Researcher: A loop cysteine sits in the middle of this site, with prolines and a leucine in the surrounding loops. The target is a thioredoxin family protein from Micrococcales, possibly just one domain.

Its sequence is: MKVQLVRIADCPNSSVAFDRLTSALSTLGHEEVPVDDILVETPDQIPAAGYSGSPTILVDDRDLFPTDERTDQLSCRLYATPDGPAGVPTGAQIEDALRSRLG

The starting minibinder is: GRRARLKEIADRVFERLEEALEEAEEKGKISPENKEDLRRLFKLARRLAFEKFERGGNRKAFMNFMKQARRFAKMLGADIDFDAYEEEFEEIAQ

Predicted structure:
């Protein structure tokens, strides 16, 4: 399993996404899976796979939260969460998405 | 000049999004923590657009900013007339 976090350092909560992702992997028994933290400074650094704004979480080159709003621009992304729109999914959302992907 | 006029449009869009954020919080649709995070996102989106305006890529930068603003408004449930702002842009781009 390959896990990547694609983010722009300036986007709020992008580092929180890393913490939540690593915690979710640990809870699911995948604490040995490294998270490749890809900090994007220019559009040419955006992976060819599935970037839809910072942060994007890719599992095996596929967006963990699929959307049809792909972009080749440096931009921040919004997620719908139980507490309203946010710049990062909740830990529970990440855990559930990983569980579904692995099931 | 052209750059100043584009900046004015983007600033007015930002102000409308700020009003929408306050309304969403008052209605319990967003937590105070998430509101501040989104405010920071809006400021970053505006800053990135202005940096590209200064480099001469005005149309693409403005359209990206407006695309993000539409997404923010949709997520907040806000009714903002983005077409009017885009019409102002097209007048400037002539």
């Amino acid at each position: 399993m390959k896990v990547q976090l694609v983010r722009i350092a300036d986007c709020p909560n992008s580092s929180v996404a890393f913490d939540r992702l690593t915690s979710a992997l640990s809870t699911l028994g995948h604490e040995e899976v490294p998270v490749d933290d890809i900090l994007v400074e220019t559009p040419d650094q955006i992976p060819a796979a599935g970037y839809s704004g910072s942060p994007t979480i890719l599992v095996d080159d596929r967006d963990l939260f699929p959307t049809d709003e792909r972009t080749d621009q440096l931009s921040c992304r919004l997620y719908a969460t139980p507490d309203g729109p946010a710049g990062v999914p909740t830990g529970a959302q990440i855990e559930d998405a990983l569980r579904s992907r692995l099931g | 000049g052209r750059r100043a006029r584009l900046k004015e449009i983007a600033d007015r869009v930002f102000e409308r999004l700020e009003e929408a954020l306050e309304e969403a919080e008052e209605k319990g649709k967003i937590s105070p923590e998430n509101k501040e995070d989104l405010r920071r996102l809006f400021k970053l989106a505006r800053r990135l657009a202005f940096e590209k305006f200064e480099r001469g890529g005005n149309r693409k930068a403005f359209m990206n900013f407006m695309k993000q603003a539409r997404r923010f408004a949709k997520m907040l449930g806000a009714d903002i007339d983005f077409d009017a702002y885009e019409e102002e842009f097209e007048e400037i781009a002539q």

Modeller: That cysteine is the target's C76, and the binder meets the loops around it mainly with its second and third helices. All structures and outcomes here are computed, so they are forecasts of binding rather than measurements.

Researcher: Take L48->V first. Binder L48, on helix 2, grazes target L74.

Modeller: Predicted binding is essentially unchanged, and the starting sequence remains the working design. The shorter valine makes no lasting contact, but such a light touch probably contributes little.

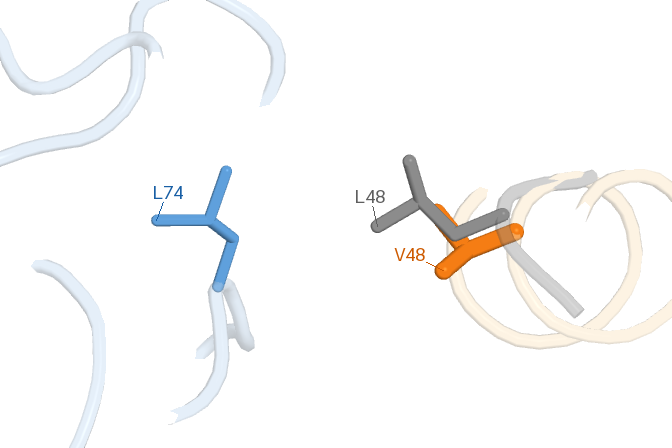
L48->V near target L74, with the old side chain gray, the new one orange and target residues blue. Throughout, dashed lines are the polar contacts of just the one model drawn; the discussion ignores those that don't recur across predictions.

Researcher: What about D37->H? This helix 2 aspartate brushes target P12 and N13.

Modeller: That swap is predicted to diminish binding. The mutant has no reliable placement on the target, so contacts cannot explain why.

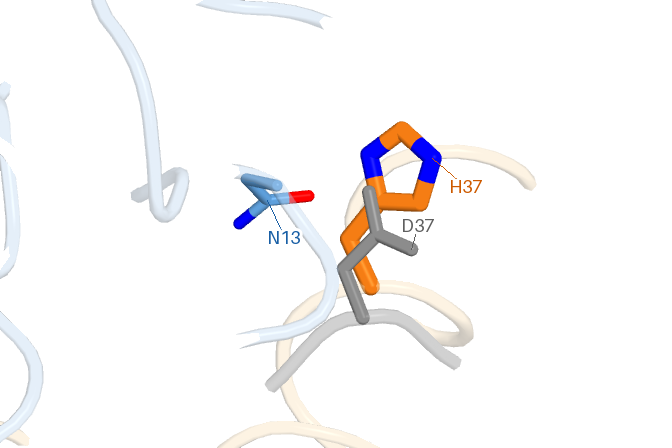
D37->H beside target N13.

Researcher: Binder N34, on the same helix, hydrogen-bonds to the backbone of target D83 and P85. How does N34->Y fare?

Modeller: It is expected to diminish binding, and the docking becomes uncertain. Tyrosine likely cannot reproduce the short-range backbone bonds of a compact amide.

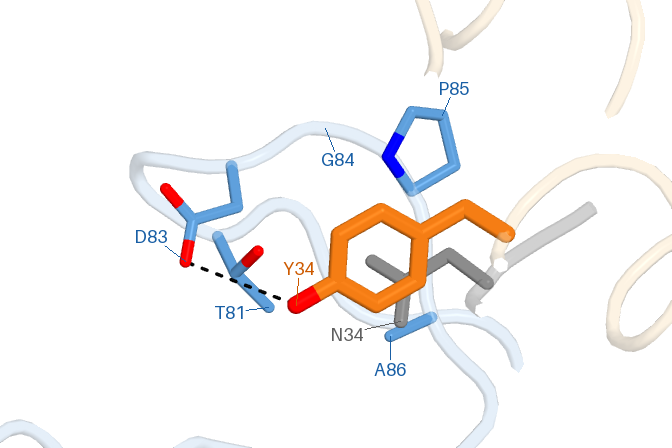
N34->Y with target T81, D83, G84, P85 and A86.

Researcher: And L44->K? The binder's leucine lies against target D10, C11 and C76.

Modeller: Predicted binding holds level, so leucine stays. Lysine still rests against D10 and C76 and forms a salt bridge with D10, but leaves C11. The charge pair may simply offset the lost packing.

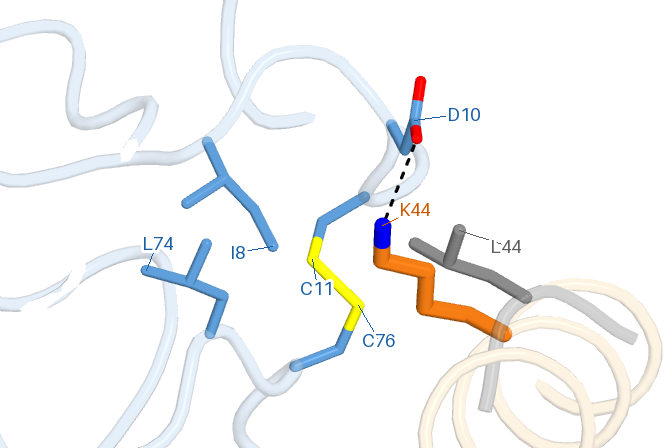
L44->K among target I8, D10, C11, L74 and C76.

Researcher: Binder R47 makes its own salt bridge to target D10. What does R47->H do?

Modeller: It leaves predicted binding about the same and is not kept. Histidine has no stable partner, while binder L76 picks up target P85. The bridge seems dispensable, as exposed charge pairs often are.

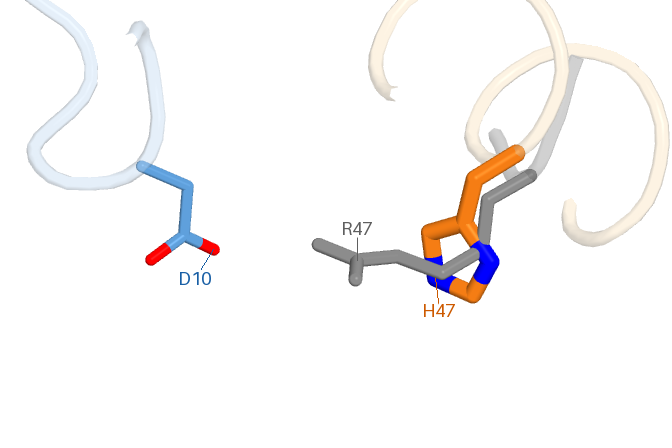
R47->H near target D10.

Researcher: Consider L38->F with R47->L. Binder L38, on helix 2, nestles against target L78, P85 and A86, and R47 has that bridge.

Modeller: Together they make little predicted difference, and neither is adopted. F38 touches only L78, L47 loses the bridge, and binder N34 gains contact with P85. The effects cannot be separated, but the larger ring brings no new partners.

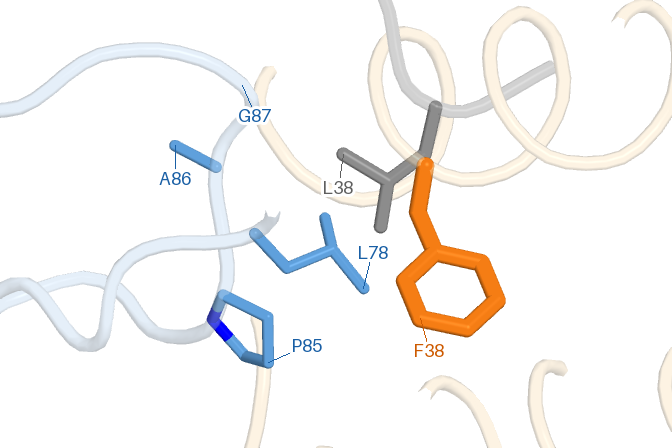
L38->F with target L78, P85, A86 and G87.

Researcher: What happens with L38->W alone, replacing the leucine against that same patch?

Modeller: Tryptophan is predicted to diminish binding sharply. No convincing complex emerges, perhaps because its double ring is too large for the space.

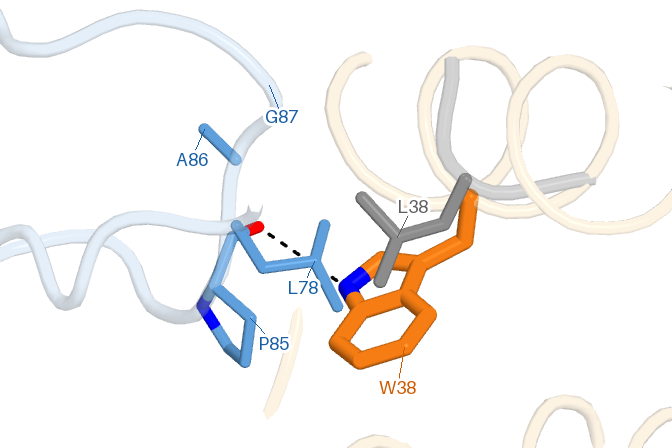
L38->W with target L78, P85, A86 and G87.

Researcher: How about L41->R? This helix 2 leucine touches target P12 and C76.

Modeller: Arginine is predicted to boost binding, and this mutant becomes the working design. R41 retains both contacts, leans on G87, and hydrogen-bonds to the backbone of target P12, S54, R77 and G87. Binder D37 also bonds to the G87 backbone, and N34 reaches A86. Loops often leave backbone carbonyls unpaired, and arginine can likely satisfy them while its stem does leucine's packing.

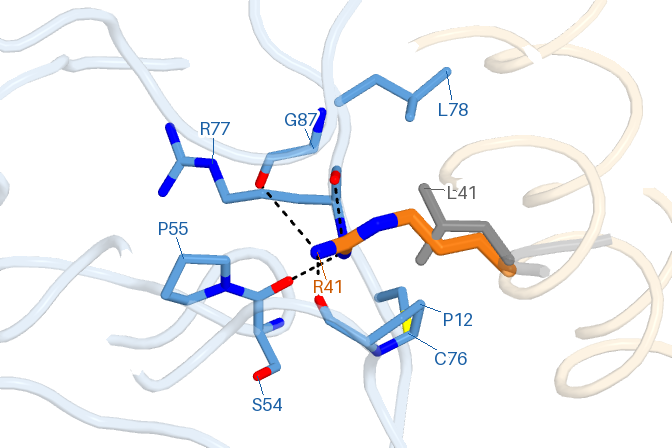
L41->R among target P12, S54, P55, C76, R77, L78 and G87.

Researcher: On helix 3, binder R71 rests against target E69, with a salt bridge and a hydrogen bond to its backbone. What of R71->F?

Modeller: The prediction is that it diminishes binding, so arginine stays. Phenylalanine touches E69 and L78 but can form neither polar link, and the added nonpolar contact apparently does not compensate.

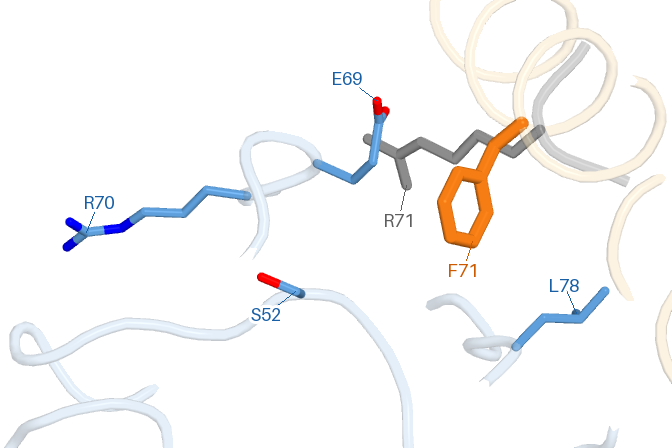
R71->F with target S52, E69, R70 and L78.

Researcher: And Q68->H? In the working design, this helix 3 glutamine sits against target S75.

Modeller: It is predicted to diminish binding greatly, and the binder's position is left in doubt. A rigid ring may be unable to follow the path of the flexible glutamine, though no contacts confirm that.

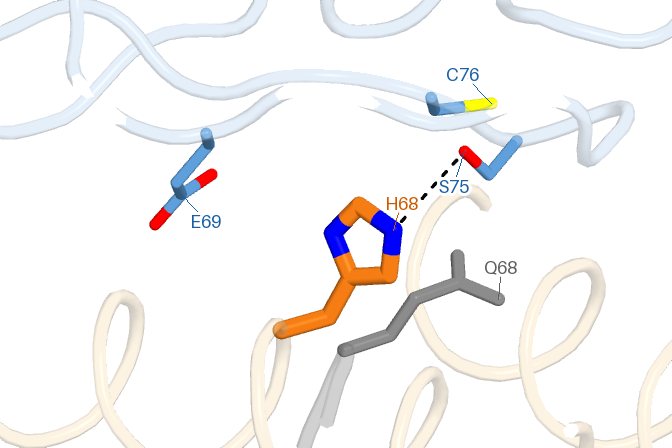
Q68->H near target E69, S75 and C76.

Researcher: What does L38->W do with R41 present? The leucine still meets target L78, P85 and A86.

Modeller: Again it is expected to diminish binding severely, with no dependable fit. Seeing this in both backgrounds supports a size limit.

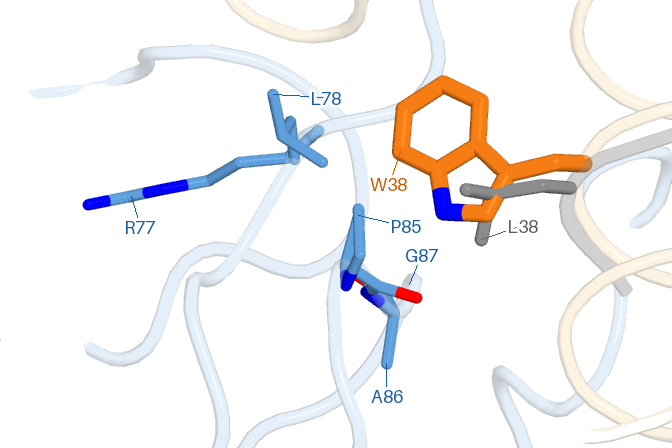
L38->W with target R77, L78, P85, A86 and G87.

Researcher: Take N58->P with N64->H, both on helix 3. Binder N58 has no lasting target contact, and N64 touches target Q73.

Modeller: The pair is predicted to boost binding, and both swaps enter the working design. H64 stays against Q73 and hydrogen-bonds to the L74 backbone, while P58 remains off the target. Binder L44 trades C11 for I8, and R71 loses its backbone bond to E69. The histidine's bond may help, or proline may steady the start of the helix, but neither can be credited alone.

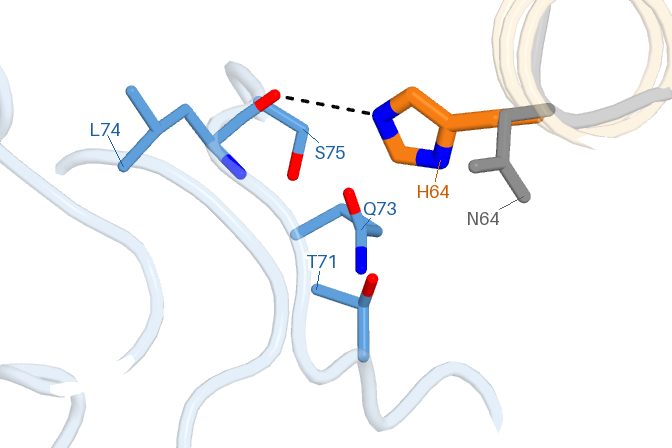
N64->H with target T71, Q73, L74 and S75.

Researcher: What about G56->E, at the end of helix 2? The binder's glycine has no regular partner on the target.

Modeller: A boost to binding is predicted, so E56 is carried forward. It has no regular partner either, and binder L44 loses its contact with D10, so the interface doesn't explain the gain. Replacing a flexible glycine might stabilize the binder itself.

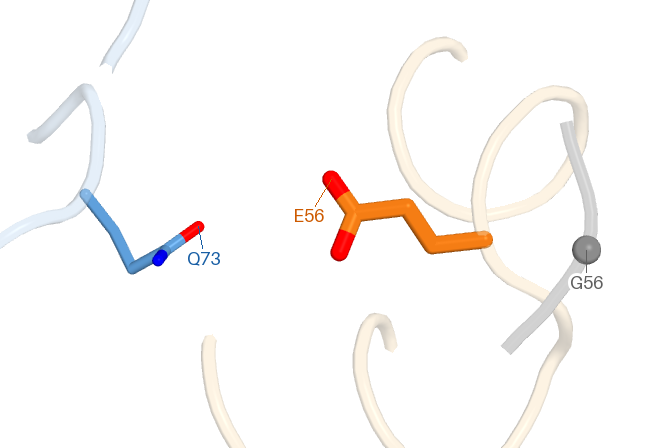
G56->E with target Q73.

Researcher: Binder F72, on helix 3, lies against target L78. How does F72->D do?

Modeller: Aspartate is predicted to diminish binding steeply. It still touches L78, but binder N34 loses A86, D37 loses its bond to G87, and L44 shifts from I8 to D10 and C11. Burying a charge against leucine is probably costly, and it seems to disturb helix 2 as well.

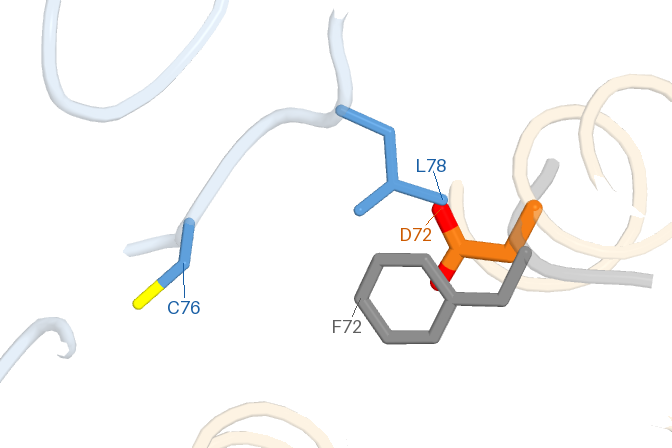
F72->D beside target C76 and L78.

Researcher: And Q68->S? The binder's glutamine now touches target S75 and hydrogen-bonds to the C76 backbone.

Modeller: This is expected to diminish binding by a wide margin, so glutamine stays. Serine holds no contact and is probably too short. Taken with the histidine mutant, this suggests the position needs both reach and a flexible polar tip.

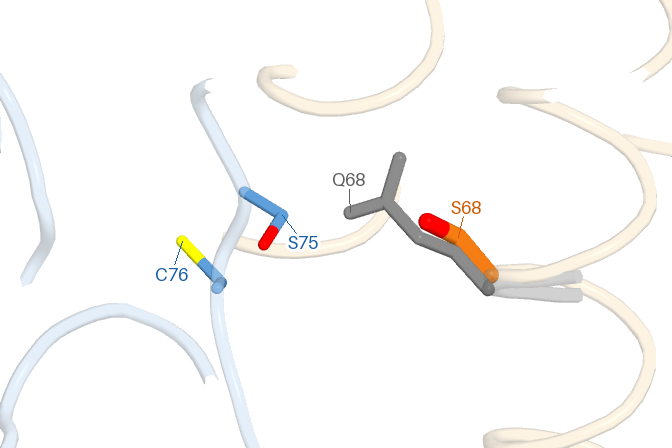
Q68->S near target S75 and C76.

Researcher: What about L38->V, where the binder's leucine still touches target L78, P85 and A86?

Modeller: Valine is predicted to boost binding and joins the working design. It keeps L78 and P85 and gives up A86, while binder N34 gains hydrogen bonds to T81 and the G84 backbone. A smaller side chain may let that loop settle closer. That fits tryptophan's showing, although phenylalanine was tolerated alongside R47->L.

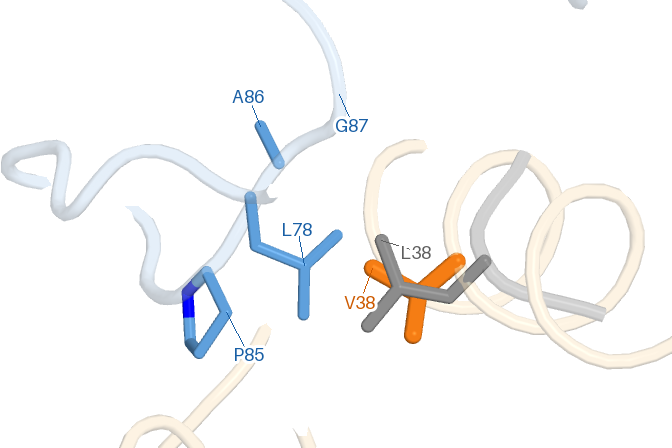
L38->V with target L78, P85, A86 and G87.

Researcher: Which design is best overall?

Modeller: This one, with L38->V, L41->R, G56->E, N58->P and N64->H. Together they are predicted to boost binding greatly over the start, and the interface is modelled with confidence.

Its sequence is: GRRARLKEIADRVFERLEEALEEAEEKGKISPENKEDVRRRFKLARRLAFEKFEREGPRKAFMHFMKQARRFAKMLGADIDFDAYEEEFEEIAQ

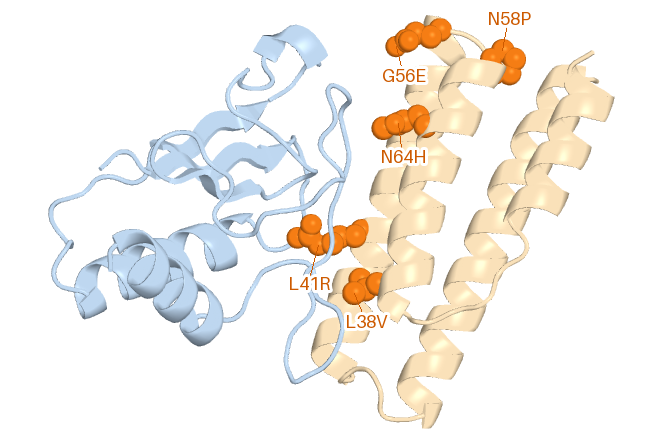
The final complex, with the target pale blue, the binder pale orange and side chains that differ from the start as orange spheres.

Researcher: So what does this target want from a binder?

Modeller: The predictions favor polar side chains that reach the backbone of its loops. On the binder, that means arginine at 41 for target P12, S54 and G87, asparagine at 34 for the stretch from D83 to P85, and glutamine at 68 for C76. Aspartate at 37, bonding to N13 and G87, and arginine at 71, beside E69, are also preferred over the rings tried there.

Around target L78 and P85 they favor nonpolar side chains of suitable size: a small valine at binder 38 and phenylalanine at 72, alongside the untested M75. Away from the contacts they favor glutamate at 56, while proline at 58 is supported only together with histidine at 64, which bonds to the L74 backbone. Binder positions 44, 47 and 48 look more forgiving.

They weigh against tryptophan at 38, aspartate at 72, a short serine at 68, and aromatic rings in place of the polar side chains at 34, 37, 68 and 71.